Editing a nanobody against a Rhizoctonia solani LYR protein

The surface this nanobody covered on the Complex 1 LYR protein domain-containing protein of Rhizoctonia solani ran from a helical face, rich in arginine and lysine, across a hydrophobic patch to a short strand. All structures and outcomes here were computed, with each edit's effect inferred from a predicted complex and never measured.

Target sequence: MTWIRIRPTIAMRRLSGLQKEVLGLYRRALRMARSKPASSRENFNILVQYEFRVRGAVSPRDVGTIEYLVRRGQKRLEMLEDPGVKECWISGEMREWWQTKNETSH

Starting nanobody: EVQLVESGGGLVQPGGSLRLSCTASGMTNKYSDPGWYRQAPGNQRELAATIMDDGVQLYADSVKGRFTISRDKNTVYLQMNSLKPEDTAVYYCHLQEFGKYEEGKDYWGQGTQVTVSS

Folding the sequences together gives this model.
């Protein structure tokens, strides 16, 4: 995820705080995925990676979009963390992206 | 401002089917992850199904394979097949409305009763 690598030298305190929020959300999302049954973990991991690497590929200066994505991510993660949610059905777009990402180019 | 109108509940025998509809009006911002929650007497409200903006679907383990969520513009549907007495509950439509610079707002319908009984 491109913006996770932003050093806090550009928008000092404000950007540093938002970066910490995003990292915390990402770690929480990874814990959610690991908590799922072994048979379904891959789909949850694909969802998490897609949301952070594809949907979250925004300019580090676009604070408004980043804050919007964090708010949506928090609400989505609350739903995903429900103990009654043991599987998810990802989109074909996400699955195709994951397969392409894992392929070795020569 | 956003209003959710639910319909399609009722009394049905075990093994039967019902289709719930929820129509949203008054939305001015991007749509959220609409879904259906249910609450049986004495229980907490629980997620039954949701369909995310990017097409990801979530189902409670108790309804998977029997319930199907879908959407068409401002209407969200829940097709409920092979209904069981334990599906008896008030079903609530839920969605969130987000603006880029605004906090999301939760909207709930008033609920529609589903009763599965002989």
């Amino acid at each position: 995820m491109t913006w996770i690598r932003i050093r806090p030298t550009i928008a000092m305190r404000r950007l540093s705080g938002l970066q910490k929020e995003v990292l915390g959300l990402y770690r929480r999302a990874l814990r959610m995925a690991r908590s799922k049954p072994a048979s379904s973990r891959e789909n949850f991991n694909i969802l998490v990676q897609y949301e952070f690497r594809v949907r979250g590929a925004v300019s580090p200066r676009d604070v408004g979009t980043i804050e919007y994505l964090v708010r949506r991510g928090q609400k989505r993660l609350e739903m995903l963390e429900d103990p009654g949610v043991k599987e998810c059905w990802i989109s074909g777009e996400m699955r195709e992206w994951w397969q392409t990402k894992n392929e070795t180019s020569h | 401002e956003v209003q959710l109108v639910e319909s399609g509940g009722g009394l049905v025998q075990p093994g039967g089917s019902l289709r719930l509809s929820c129509t949203a009006s008054g939305m001015t911002n991007k749509y959220s992850d609409p879904g259906w929650y249910r609450q049986a007497p004495g229980n907490q409200r629980e997620l039954a199904a949701t369909i995310m903006d990017d097409g990801v679907q979530l189902y409670a383990d108790s309804v998977k394979g029997r319930f199907t969520i879908s959407r068409d513009k401002n209407t969200v549907y829940l097709q409920m097949n092979s209904l069981k007495p334990e599906d008896t509950a008030v079903y609530y439509c839920h969605l969130q409305e987000f603006g880029k610079y605004e906090e999301g707002k939760d909207y709930w319908g008033q609920g529609t009763q589903v009763t599965v009984s002989s």

Numbering runs sequentially along each chain, without an antibody scheme. Each trial edited the parent sequence, meaning the best nanobody up to that point.

Trial 1. L58I+Q96L changed Leu58 in CDR2, which lay against target Leu80, Val85 and Cys88, and Gln96 in CDR3, which rested on target Lys75. The predicted verdict was that the pair stabilized binding, and both edits were kept. Ile58 and Leu96 had the same partners as before, while binder Lys30 reached target Tyr68 and binder Leu47 reached target Met79. Subtly better hydrophobic packing may have been responsible, though neither edit could be credited alone.

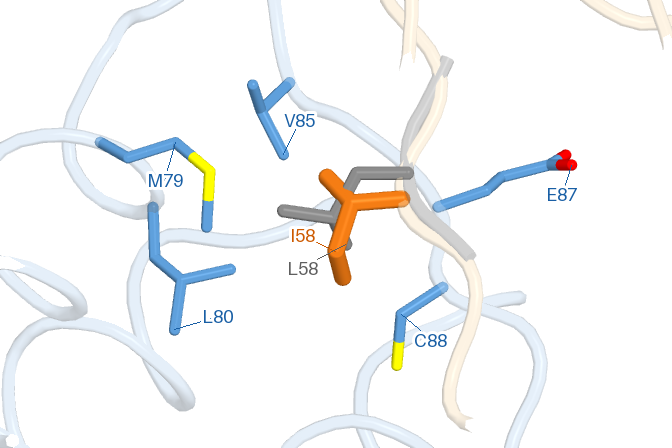
L58I beside target Leu80, Val85 and Cys88, with the old side chain gray, the new one orange and target residues blue. Each close-up shows one of several predicted models, with close polar atoms joined by dashes; a bond that most other predictions lack is treated as absent in the text.

Trial 2. Y31S+D106G replaced Tyr31 in CDR1, which had no steady contact, and Asp106 in CDR3, which formed a salt bridge with target Lys75. Following these edits, the complex showed impaired binding in the prediction. Ser31 only grazed the target, Gly106 lost the bridge, and neighboring CDR1 residues lost packing on target Tyr68, Arg72 and Arg76. The missing charge or a loosened CDR1 could have explained it.

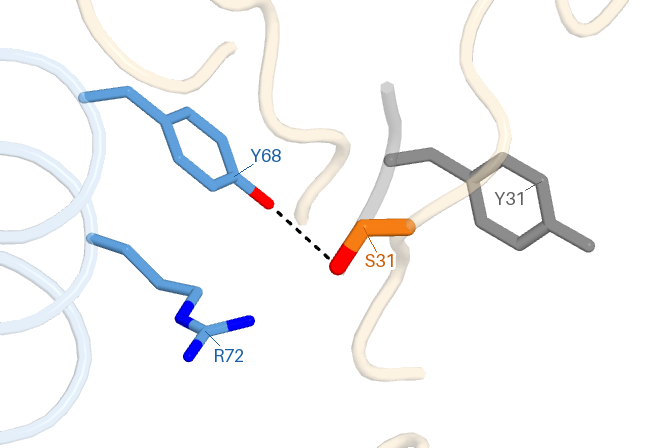
Y31S with target Tyr68 and Arg72.

Trial 3. D54V+I58L changed Asp54 in CDR2, which paired with target Arg55 but sat near the like-charged Glu51, and reverted Ile58 on the hydrophobic patch. The combination probably impaired binding severely, according to the model. Val54 touched target Arg55 and Met94, while Leu58 kept Leu80 and Cys88 but missed Val85. Valine may have suited its charged surroundings poorly, and the reversion may have added to the cost.

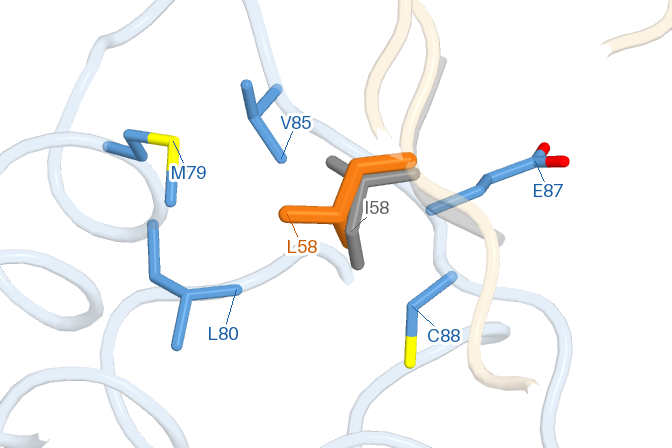
I58L with target Leu80, Val85 and Cys88.

Trial 4. D33S+G55A altered Asp33 in CDR1, salt-bridged to target Arg76, and Gly55 in CDR2, which brushed target Trp89. Taken alone, this prediction suggested that the variant might well bind far less tightly than the parent sequence. The model could not place the nanobody reliably, so there were no new contacts to read. Losing the charge pair, or a glycine's backbone freedom, was a plausible cause.

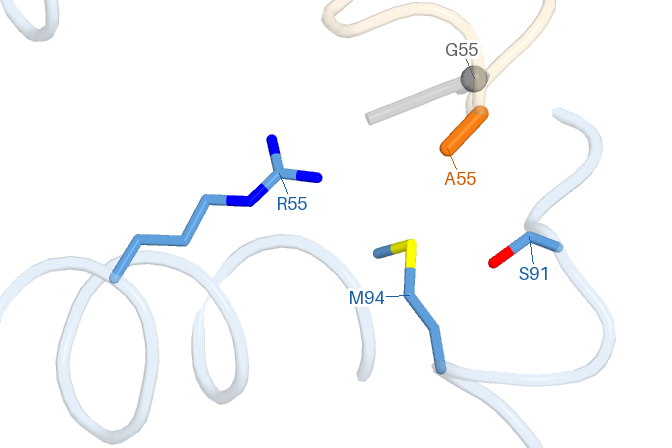
G55A near target Arg55, Ser91 and Met94.

Trial 5. V56A+E102L changed Val56 in CDR2, which packed against target Leu47 and Met94, and Glu102 in CDR3, which by now scarcely reached target Arg71. The resulting nanobody was a tighter predicted binder and became the parent sequence. Ala56 retained only Met94, but Leu102 settled onto target Glu67, Tyr68 and Arg71. Covering an aromatic ring and the aliphatic stems of charged residues seemed the likelier benefit, although the edits were not separated.

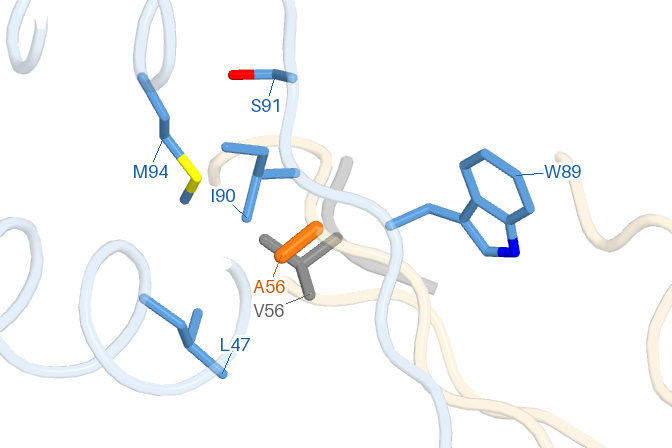
V56A with target Leu47, Trp89 and Met94.

Trial 6. D54W+L102G replaced Asp54, then beside target Glu51 and Met94, and Leu102, which covered target Glu67, Tyr68 and Arg71. The computed verdict was destabilizing for binding. Trp54 spread across target Leu47, Tyr50, Glu51, Arg55 and Met94, but Gly102 made only glancing contact and CDR1 lost packing. The large ring apparently could not compensate for the missing leucine, or itself displaced the loops.

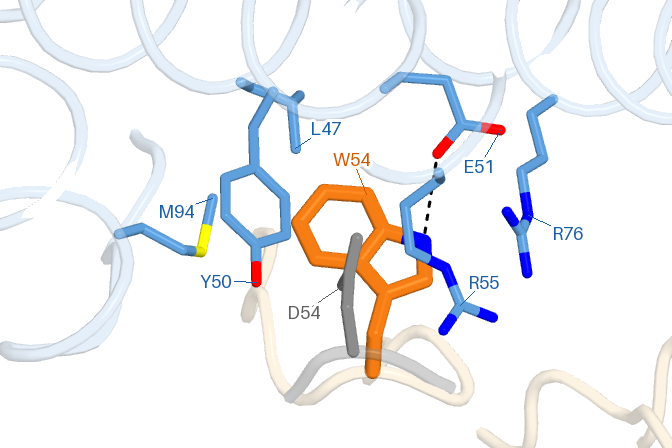
D54W among target Leu47, Tyr50, Glu51, Arg55 and Met94.

Trial 7. S32H+G104N enlarged Ser32 in CDR1, which leaned on target Arg72, and Gly104 in CDR3, at the fringe of target Lys75. After the change, the modelled complex showed weaker binding. Asn104 hydrogen-bonded to the backbone of target Arg71, but His32 found no steady partner and binder Leu102 left target Glu67 and Tyr68. The new bond seemed a poor trade for that packing.

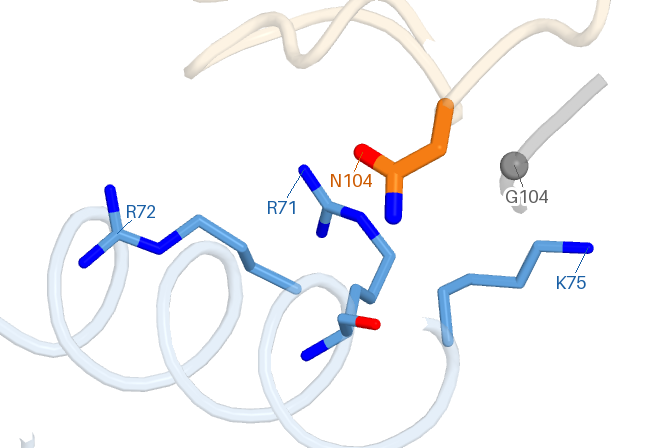
G104N with target Arg71, Arg72 and Lys75.

Trial 8. T50F+M52Q changed two CDR2 residues: Thr50, on target Met79, and Met52, on target Leu47 and Arg76. The prediction was that this probably harmed binding greatly. Phe50 added contact with target Leu80, and Gln52 hydrogen-bonded to Arg76 but lost target Leu47. Binder Leu47 and Ile58 both came off Met79, suggesting that the ring crowded the patch, though making position 52 polar may also have hurt.

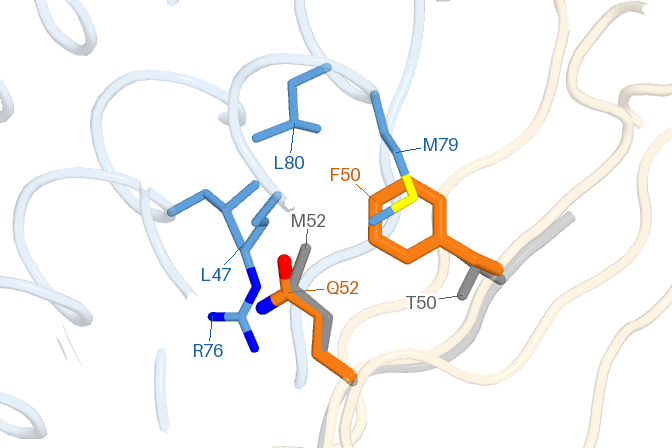
T50F+M52Q with target Leu47, Arg76, Met79 and Leu80.

Trial 9. M52T+F98V shortened Met52, which spanned target Leu47 and Arg76, and Phe98 in CDR3, which nestled among target Tyr68, Arg71, Arg72 and Lys75. On the model's evidence, this variant might well bind less tightly than the parent sequence. Thr52 kept only Arg76, and Val98 only Tyr68. Both probably lacked reach, and valine offered no aromatic face to the positive side chains.

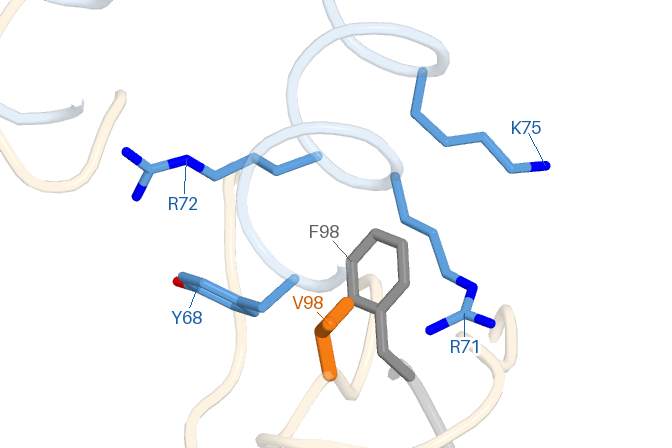
F98V with target Tyr68, Arg71, Arg72 and Lys75.

Trial 10. Y31V+D53N changed Tyr31, lightly touching target Tyr68, and Asp53 in CDR2, which bridged target Arg55, Arg72 and Arg76. The resulting binder was predicted to be about as tight as the parent sequence, which stayed in place. Val31 and Asn53 both merely skimmed the target, while binder Asp106 regained its bridge to target Lys75. The contacts did not really explain why losing Asp53's bridges cost so little.

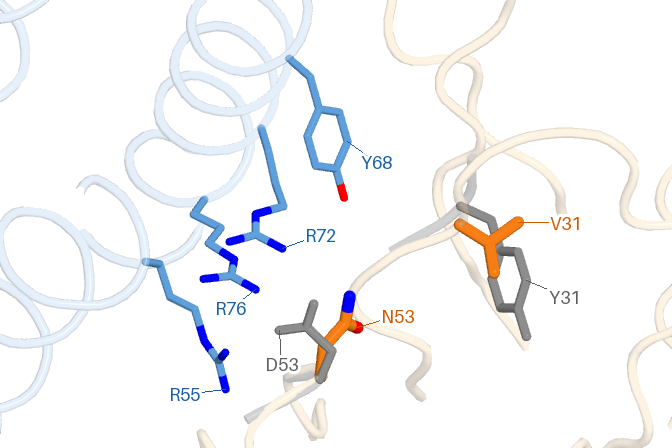
Y31V+D53N with target Arg55, Tyr68, Arg72 and Arg76.

Trial 11. S32N+L102I replaced Ser32, against target Arg72, and Leu102, against target Glu67, Tyr68 and Arg71. The model's verdict was strongly destabilizing for binding. Neither new residue held a steady contact, and binder Phe98 lost target Arg71. Isoleucine branches closer to the backbone than leucine, so shape may have mattered at 102, while asparagine, like histidine, may have fitted poorly at 32.

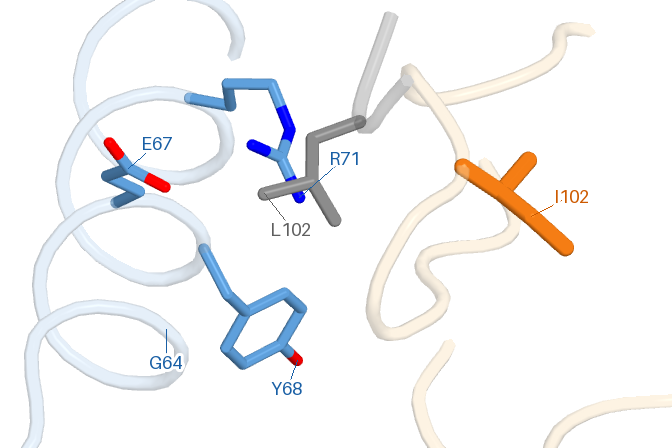
L102I with target Glu67, Tyr68 and Arg71.

Trial 12. Y59F+F98Y removed a hydroxyl from Tyr59 in CDR2, which lay on target Trp89, and added one to Phe98, set among target Tyr68, Arg71, Arg72 and Lys75. With these edits, the complex showed reduced binding in the model. Phe59 left Trp89, Tyr98 lost Lys75, and binder Leu102 slipped off target Glu67 and Tyr68. Keeping both rings was apparently not enough to preserve the fit.

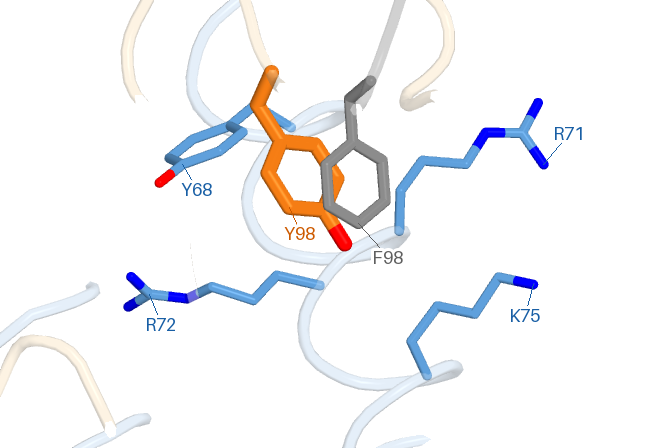
F98Y with target Tyr68, Arg71, Arg72 and Lys75.

Trial 13. D33S+F98L changed Asp33, the partner of target Arg76, and Phe98, which bore on the same helix from Tyr68 to Lys75. The pair probably impaired binding sharply, by the model's estimate. Again no trustworthy arrangement of the complex emerged. D33S was common to both such results, which pointed to its salt bridge, but it was never tried alone.

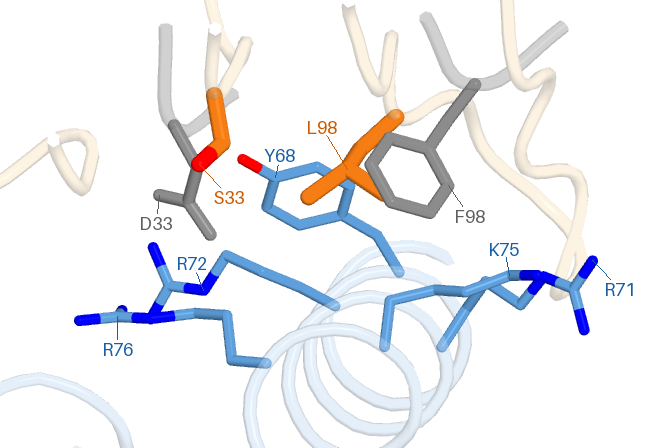
D33S+F98L with target Tyr68, Arg72, Lys75 and Arg76.

Trial 14. D54S+Q57L replaced Asp54, near target Glu51 and Met94, and Gln57 in CDR2, which packed on target Trp89 and shared a backbone hydrogen bond with it. Judged by this prediction, the variant might well bind as tightly as the parent sequence, and it was not carried forward. Ser54 hydrogen-bonded to target Glu51 and touched Tyr50, although binder Asp53 now sat near Glu51, perhaps offsetting the relief. Leu57 kept both Trp89 contacts, as a backbone bond needs no particular side chain.

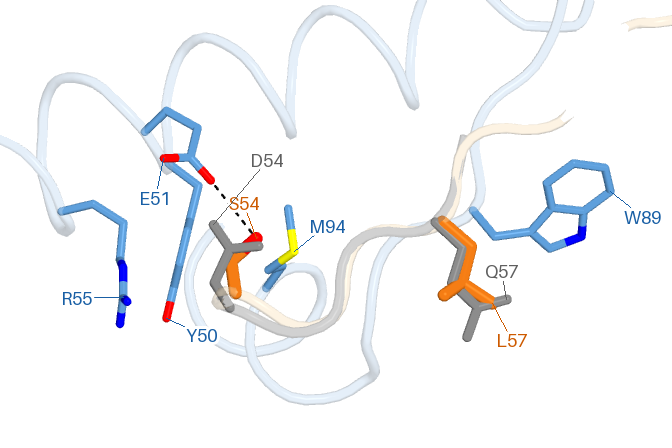
D54S+Q57L with target Tyr50, Glu51 and Trp89.

Trial 15. S32V+D54S changed Ser32, on target Arg72, and Asp54, beside target Glu51 and Met94. The result was a tighter binder in the prediction, and both edits entered the parent sequence. Val32 stayed on Arg72, Ser54 again engaged target Tyr50 and Glu51, and binder Leu47 gained target Val85. Since D54S had also appeared in a neutral pair, valine against the arginine's stem was a plausible contributor, though it was not isolated.

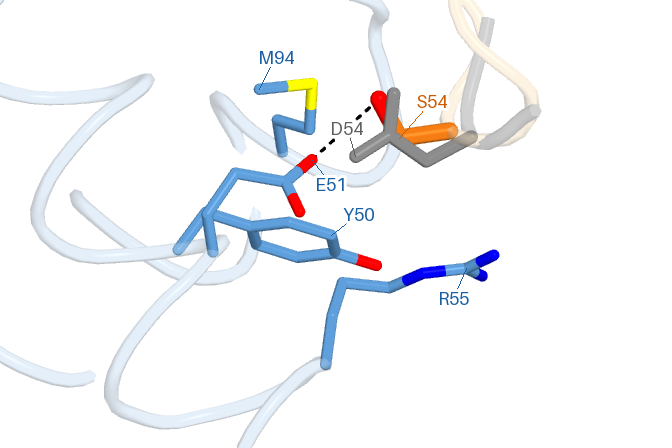
D54S with target Tyr50, Glu51, Arg55 and Met94.

Trial 16. Q57F+Y59T altered Gln57 and Tyr59, whose backbones were hydrogen-bonded to target Trp89 and Glu87 respectively. The predicted verdict was destabilizing for binding. Phe57 preserved its contacts, but Thr59 lost its bond, and binder Leu47 lost target Val85. Fraying of the pairing along the target strand was a likely reason.

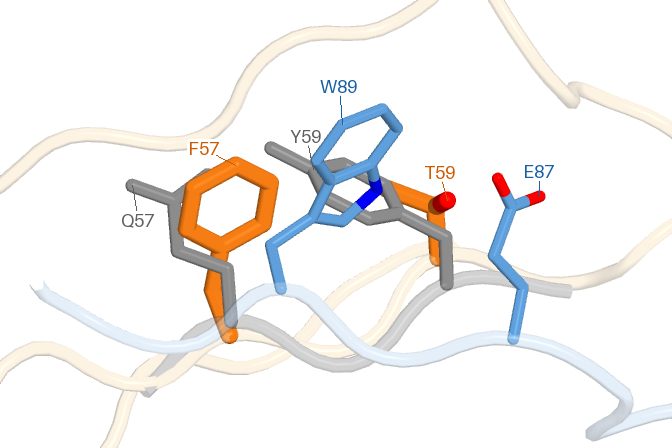
Q57F+Y59T with target Glu87 and Trp89.

The best design came from trial 15 and carried S32V+D54S+V56A+L58I+Q96L+E102L. Its interface was confidently modelled, and its predicted binding was far better than that of the starting nanobody.

Final nanobody: EVQLVESGGGLVQPGGSLRLSCTASGMTNKYVDPGWYRQAPGNQRELAATIMDSGAQIYADSVKGRFTISRDKNTVYLQMNSLKPEDTAVYYCHLLEFGKYLEGKDYWGQGTQVTVSS

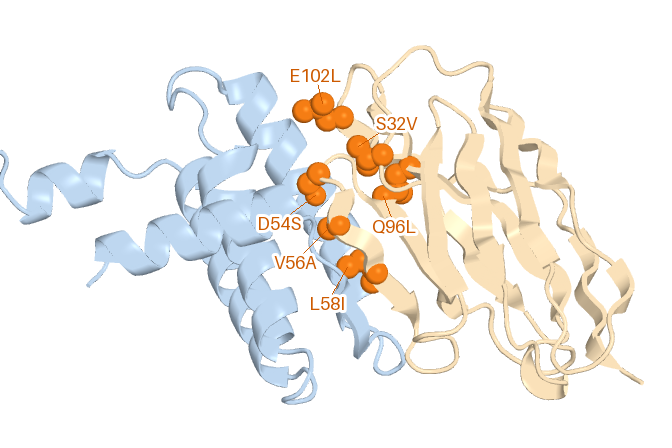
The whole final complex, with the target pale blue, the binder pale orange and side chains that differ from the start as orange spheres.

On the target's basic helix, the predictions favored binder Asp33 against Arg76, Phe98 among Tyr68, Arg71, Arg72 and Lys75, Leu102 over Glu67 and Tyr68, and a compact Val32 on Arg72. Around the hydrophobic patch, they favored a small Thr50 on target Met79, a long Met52 reaching target Leu47, and Ile58 against target Met79, Leu80 and Cys88. At the strand, they favored intact backbone bonds from binder positions 57 and 59, with tyrosine kept at 59. Near target Glu51, a small polar residue at 54 fared best, while the charge at 53 seemed dispensable.

Because edits came in pairs, these preferences remained inferences. The predictions argued against removing the acid at 33, replacing Phe98 or Leu102 even with close relatives, putting larger polar residues at 32 or hydrophobic ones at 54, and adding new contacts at the expense of existing packing.